Biochemist: The target is precorrin methylase from Rhodobacterales: MECRKMQVIAGFGFRGSAGLDSLRDALHRTAQSHRLTALATPADKAEAACLRALANDLNLPVIAVTAENLNQPKTASHSPRVQQLRKTGSVAEAAALSAAGTGARLISTRQVSHDRTATCAVAEGGT

The starting antibody Fv, with heavy (HC) and light (LC) chains each numbered sequentially, is: VH: EVQLVESGGGLIQPGGSLRLSCAASGLTLSEYRMHWVRQAPGKGLEWVSVLLQSGSTKYADSVKGRFTISRNNSKNTLYLQMNSLRAEDTAIYYCARLDPTNSLSWGQGTLVTVSS VL: DIQMTQSPSSVSASVGDRVTITCRASQGVDLRLAWYQQKPGKAPQLLIYAAAFLKSGVPPRFSGSGSGTDFTLTITSLQPEDFASYYCQQYSGSGTITFGGGTKVEIK

Co-folded model of the target and the binder:
Amino acid sequence: MECRKMQVIAGFGFRGSAGLDSLRDALHRTAQSHRLTALATPADKAEAACLRALANDLNLPVIAVTAENLNQPKTASHSPRVQQLRKTGSVAEAAALSAAGTGARLISTRQVSHDRTATCAVAEGGT
Amino acid sequence: EVQLVESGGGLIQPGGSLRLSCAASGLTLSEYRMHWVRQAPGKGLEWVSVLLQSGSTKYADSVKGRFTISRNNSKNTLYLQMNSLRAEDTAIYYCARLDPTNSLSWGQGTLVTVSS
Amino acid sequence: DIQMTQSPSSVSASVGDRVTITCRASQGVDLRLAWYQQKPGKAPQLLIYAAAFLKSGVPPRFSGSGSGTDFTLTITSLQPEDFASYYCQQYSGSGTITFGGGTKVEIK
């Protein structure tokens, strides 16, 4: 018998000037830091020193989300308006939802660090 | 492009010593957790040691007190000093970087044979 | 110490077959699990990280699933280049690593 644990993913967007404390602040503002199973960010930022430091401190893997996956699959309805309405205004939210998988939902919308260099959102997997 | 190239392996008698090197390019070693992993002929993978960014070290019980992991930052090179070698230390030794994904990027390995 | 139990230790299969390999951790490891492929005479190469995410360039016939203690690697249509040994790996926050015992996938 398997007890399935839901995936809880913190997605991050950040500027080149962001530090570890910037990411910590954005994550803390989500009030979800104790439940996380992974971090997520766009693939081109997955090796950033601030994110590596956070992942190390939390002992969590970083999921590198491709540009294709950040833009989300189109619906079978083929409605251009639905696709445009699904466009997220946040890299953090897109990374969290993409990494959390099919049926994922946000449990924290985008939070911004005090220094405004980092953003964080948290998504939970739908399964 | 990250590359890790191990060297320094060879044939040594039991009780002998050998130092392995791992030259890195495309990364700065001190920014990552660096590992040694070995594989005896025909056997599975066995973790040996880690050097943390802080300089702290950890070792598998089978090698504690005999092996020392270290680095030279100016040469961007990781080392494994192996003393009091035993036949069961015979293996291919891999240098590996822990990626942010909590997975390893591997070098090609260097063979150490401990035999009389 | 977290022990990783990997099964089967070997499997004979034909091109086109579906192959399933499992790993069980003695304690929960959340998503801290990776899968490696190793061909004879070569270093291991990463296939899957965080239990289910393909490394860039890995063919989509490879997939991973699971979380916590039970994990699965699946190859949905075995190709000639997939005959190799496969290992799971967990990573502890203290810096130590544990590997599964390995699975050799051989031509039937």

Structural biologist: Every structure and binding effect here is a computer prediction, not a measurement.

Biochemist: What do LC L31Y, R32Y and G93T do together?

Structural biologist: They give a large predicted loss. Originally, LC Leu31 rests against target Gln7 and Thr37, while LC Arg32 and Gly93 hydrogen-bond to target Asn59. The mutant has no reliable placement, so its contacts cannot single out a cause.

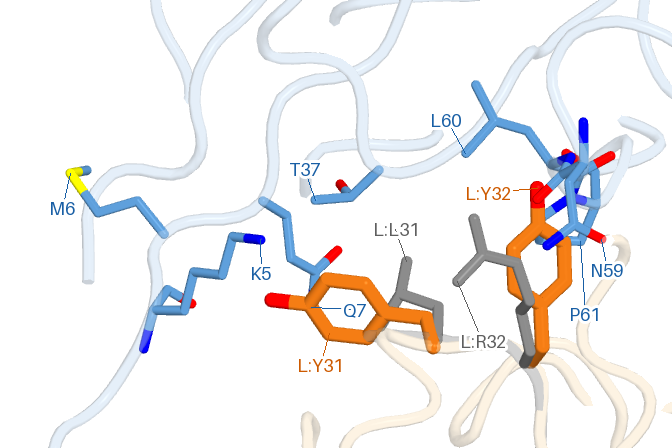
LC L31Y and R32Y are overlaid on the earlier pose near target Gln7, Thr37 and Asn59, with old side chains gray, new ones orange and target residues blue. In every panel, a dashed line is a polar contact in that particular model; only those that persist from model to model count as bonds in the text.

Biochemist: And HC T101N and N102L with LC G93L?

Structural biologist: The calculation strongly favors this design, which becomes the current lead. HC Leu102 extends the old asparagine's contact with target Pro61 to Leu60, plausibly a better match for these nonpolar residues. LC Leu93 keeps the backbone hydrogen bond to target Asn59 and adds packing, while HC 101 stays peripheral. HC Arg97 loses its salt bridge to target Glu47. No mutation can take sole credit.

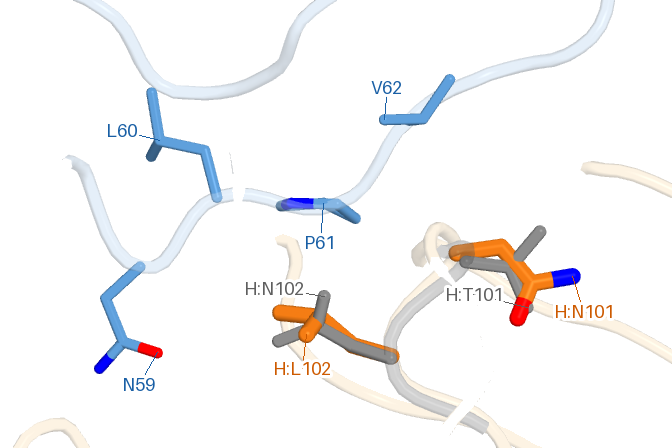
HC N102L and T101N are shown beside target Asn59, Leu60, Pro61 and Val62.

Biochemist: How about HC Q53I and L102D with LC L31I?

Structural biologist: They are predicted to impair binding severely, leaving no dependable pose. Aspartate at HC 102 would put a charge against target Leu60 and Pro61, which may be costly, but either isoleucine could also contribute.

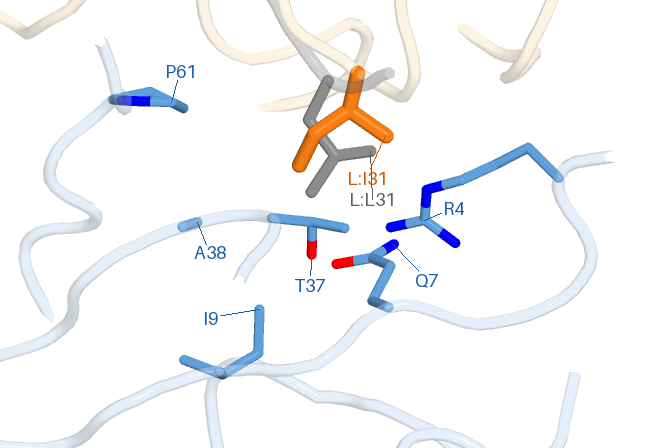
LC L31I is shown near target Gln7, Ile9 and Thr37.

Biochemist: What about HC Y32Q and Q53N with LC F53L?

Structural biologist: The predicted loss is large, and the binder's position is uncertain. In the current lead, HC Tyr32 lies against target Arg52, and LC Phe53 against target Ile63 and Ala99. Removing both rings may sacrifice useful packing, though neither mutation is isolated.

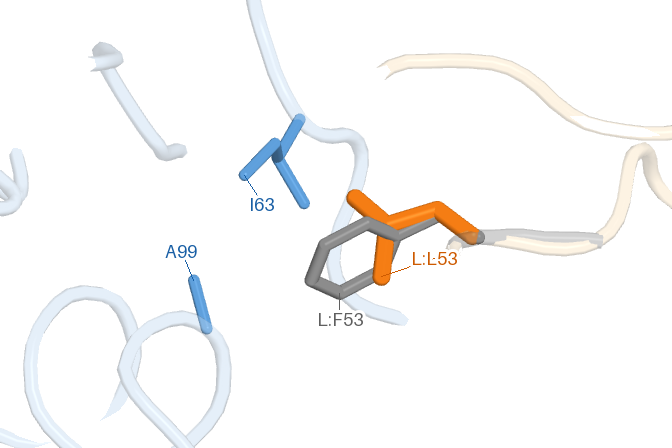
LC F53L is overlaid on the earlier pose beside target Ile63 and Ala99.

Biochemist: And LC L31E alone?

Structural biologist: It is heavily disfavored by the calculation, with no trustworthy pose. The leucine sits against target Gln7 and Thr37, and I infer that this spot suits a nonpolar side chain better than a carboxylate, which is costly to strip of water.

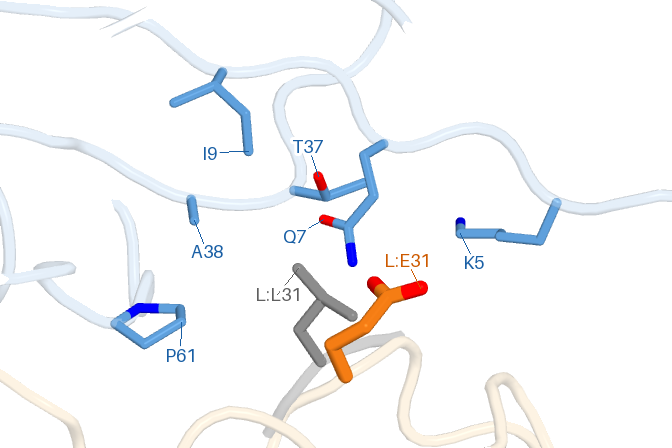
LC L31E is shown near target Lys5, Gln7 and Thr37.

Biochemist: What follows from LC D30S, Y49M and S92G?

Structural biologist: A large predicted loss. LC Tyr49, a framework residue, lies against target Ile63 and hydrogen-bonds to the Ala64 backbone; methionine holds neither contact. LC Ser30 gives up the aspartate's contact with target Thr37, and LC Gly92 loses a faint one with target Asn59.

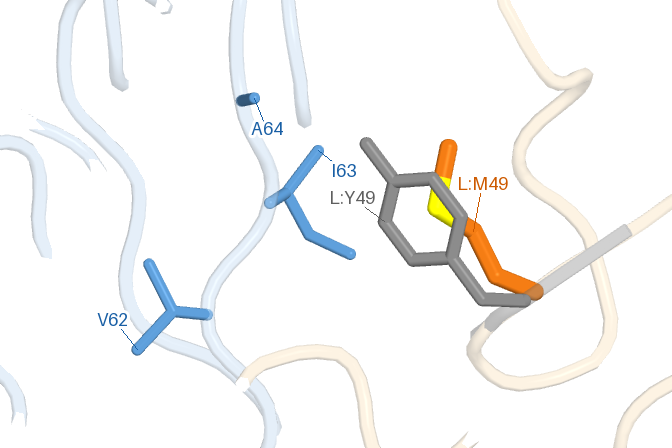
LC Y49M is shown beside target Val62, Ile63 and Ala64.

Biochemist: What does LC Y49I do by itself?

Structural biologist: It is predicted to weaken binding greatly. Isoleucine still meets target Ile63 but cannot hydrogen-bond to Ala64, and LC Ala50 loses contact with target Pro61. The tyrosine's reach and hydroxyl therefore seem important. HC Arg97 regains its salt bridge to target Glu47 without rescuing the design.

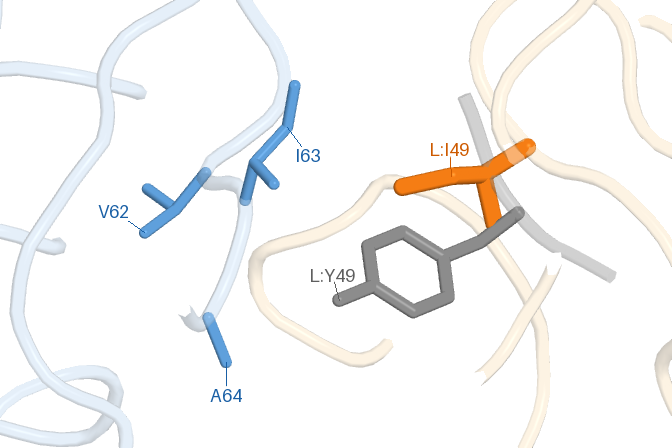
LC Y49I is shown beside target Val62, Ile63 and Ala64.

Biochemist: And HC N101V with LC R32D and F53L?

Structural biologist: The calculation strongly disfavors them and settles on no convincing pose. HC Asn101 and LC Arg32 only graze the target in the current lead, whereas LC Phe53 covers target Ile63 and Ala99. Shrinking that residue is again a suspect, but so is the charge reversal at LC 32.

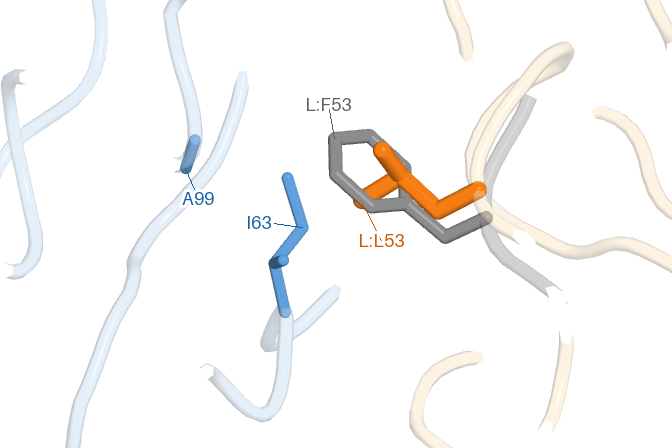
LC F53L is overlaid on the earlier pose near target Ile63 and Ala99.

Biochemist: How do LC R32H, Y49F and L93G fare?

Structural biologist: Predicted binding falls sharply. The pose shifts, and although LC His32 hydrogen-bonds to the target Asn59 backbone, LC Gly93 loses the leucine's hold on that residue. LC Phe49, lacking the hydroxyl, loses the bond to target Ala64 and only brushes Ile63.

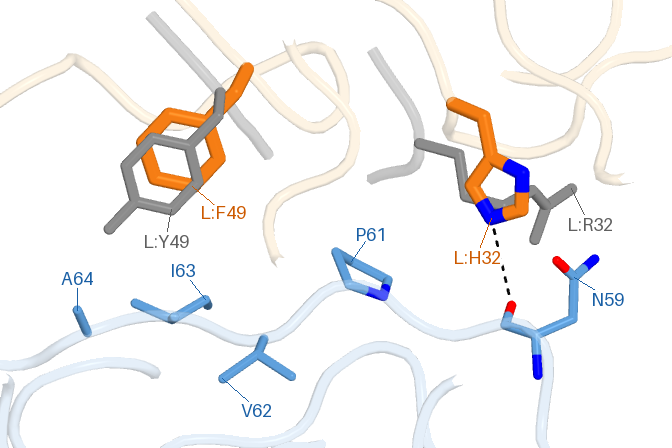
LC Y49F and R32H are shown with target Asn59, Pro61, Ile63 and Ala64.

Biochemist: And LC L93G on its own?

Structural biologist: That is a predicted gain, making this the current lead. Glycine hardly reaches target Asn59, but LC Arg32 recovers a hydrogen bond to that residue's backbone, and HC Gln53 gains one to target Asn56. These may outweigh the leucine's contacts. The previous design's loss thus points to LC R32H, Y49F or both.

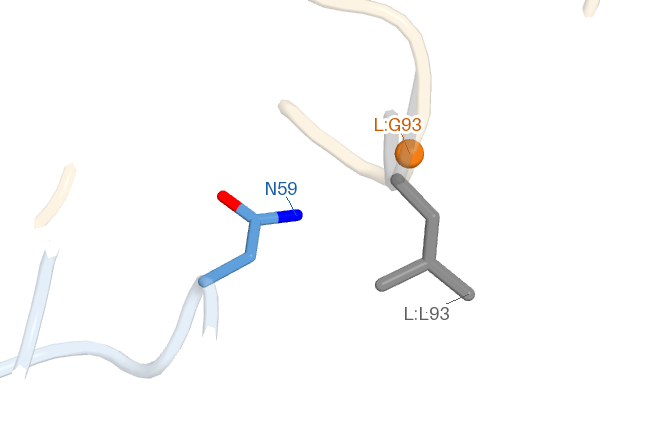
LC L93G is shown beside target Asn59.

Biochemist: What happens with LC A51G, G93L and G95N?

Structural biologist: They are predicted to improve binding, and all carry forward into the current lead. LC Leu93 restores the backbone hydrogen bond to target Asn59, LC Asn95 lightly touches the same residue, and HC Arg33 settles against target Asn56. LC 51 has no lasting contact either way. Since removing Leu93 was just favored, its value may depend on the accompanying mutations.

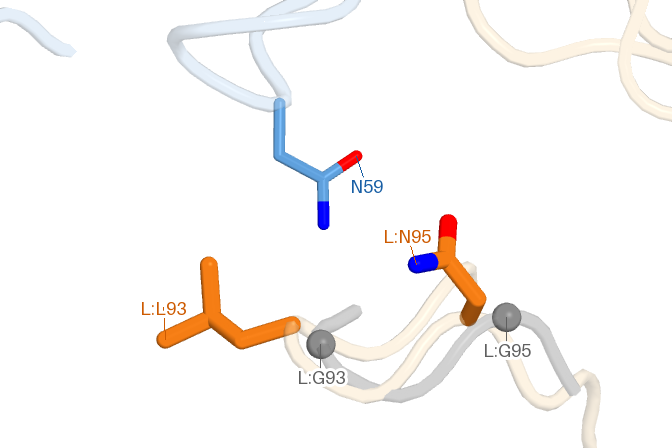
LC G93L and G95N are shown beside target Asn59.

Biochemist: What about LC A50L?

Structural biologist: The result is a large predicted loss. Leucine meets target Pro61 and Ile63 just as alanine does, but HC Arg33 loses contacts with target Asn56 and Asn59, and HC Leu102 with target Leu60. The extra bulk probably keeps the binder from seating closely.

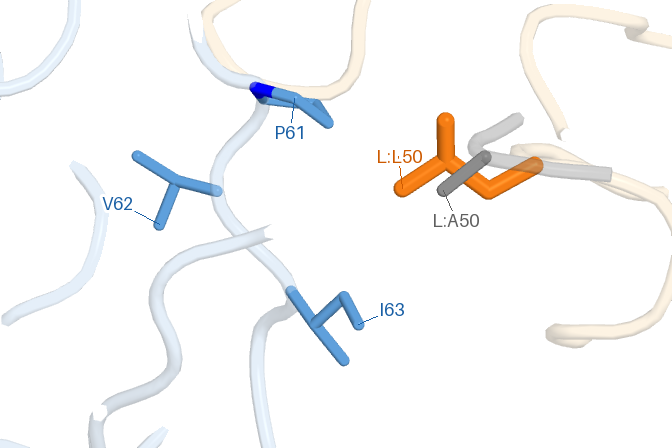
LC A50L is shown with target Pro61, Val62 and Ile63.

Biochemist: And HC R33S with LC Y91K and N95G?

Structural biologist: Predicted binding is essentially unchanged, so the current lead stays. HC Ser33 drops the arginine's hydrogen bonds to target Asn56 and Asn59, and LC Gly95 loses a marginal contact. LC Lys91 bonds to target Asn59, and LC Asp30 gains a salt bridge to target Arg35, perhaps compensating.

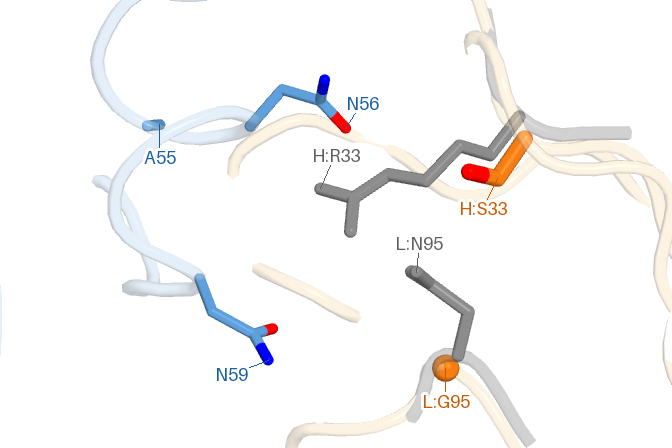
HC R33S and LC N95G are shown near target Ala55, Asn56 and Asn59.

Biochemist: How about HC Y32E and R97K with LC R32K?

Structural biologist: The calculation disfavors them. HC Glu32 trades the tyrosine's packing on target Arg52 for a salt bridge, which may be worth less near solvent. HC Lys97 loses a slight contact with target Glu47, and LC Lys32 keeps the bond to the target Asn59 backbone. LC Ser67 also loses its bond to target Gln7, so the cause remains open.

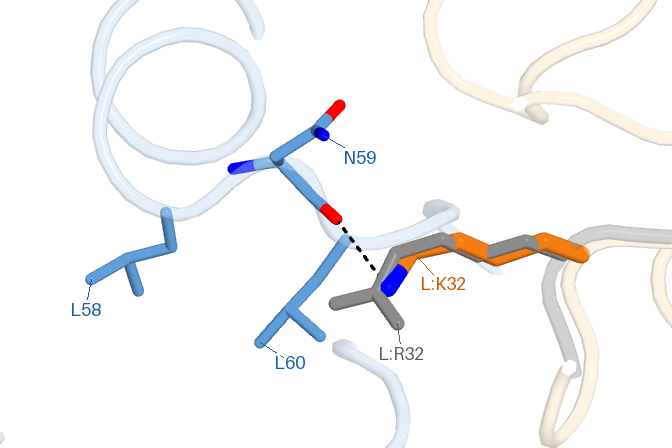
LC R32K is shown near target Leu58, Asn59 and Leu60.

Biochemist: And LC L31F?

Structural biologist: The prediction is about level, and the leucine stays. The ring spreads beyond target Gln7 to Lys5, Met6 and Thr37, but LC Asp30, Ala50 and Ser67 lose contacts, possibly offsetting that coverage.

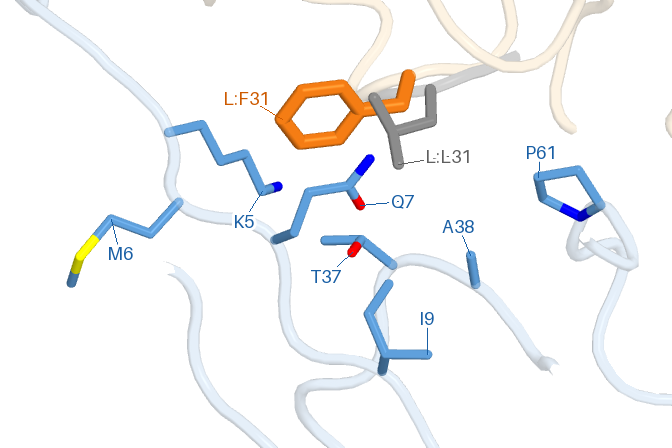
LC L31F is shown with target Lys5, Met6, Gln7 and Thr37.

Biochemist: Which design comes out best overall?

Structural biologist: The one carrying HC T101N and N102L with LC A51G, G93L and G95N, which has a confidently modelled interface and a large predicted gain over the start: VH: EVQLVESGGGLIQPGGSLRLSCAASGLTLSEYRMHWVRQAPGKGLEWVSVLLQSGSTKYADSVKGRFTISRNNSKNTLYLQMNSLRAEDTAIYYCARLDPNLSLSWGQGTLVTVSS VL: DIQMTQSPSSVSASVGDRVTITCRASQGVDLRLAWYQQKPGKAPQLLIYAGAFLKSGVPPRFSGSGSGTDFTLTITSLQPEDFASYYCQQYSLSNTITFGGGTKVEIK

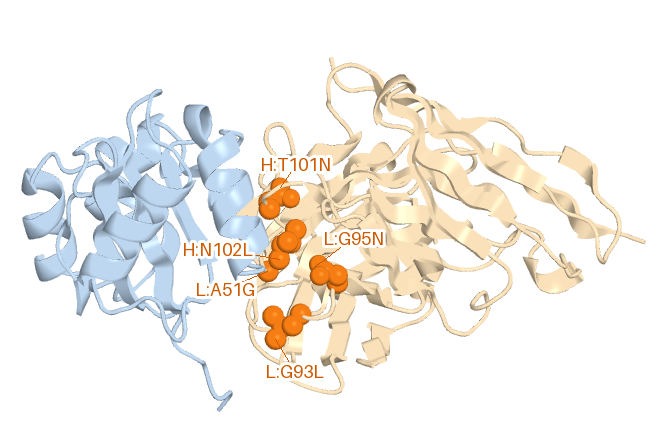
The final complex is shown with the target pale blue, the binder pale orange and side chains that differ from the start as orange spheres.

Biochemist: So what does this target want from a binder?

Structural biologist: The predictions favor a close fit along target Asn59 through Ala64. Single mutations give the firmest guidance: tyrosine at LC 49 to reach the target Ala64 backbone, a small residue at LC 50, and a nonpolar one, leucine or phenylalanine, at LC 31.

With less direct support, they favor HC Leu102 against target Leu60 and Pro61, and aromatic rings at LC 53 and HC 32. HC Pro100, never varied, pairs with the target Val62 backbone. Target Asn56 and Asn59 take hydrogen bonds from residues such as HC Gln53, HC Arg33 and LC Arg32, though the partners can vary.

The calculation argues against glutamate at LC 31, bulk at LC 50 and replacing LC Tyr49 with a purely nonpolar residue. An added salt bridge to target Glu47 or Arg52 does not by itself signal a predicted gain.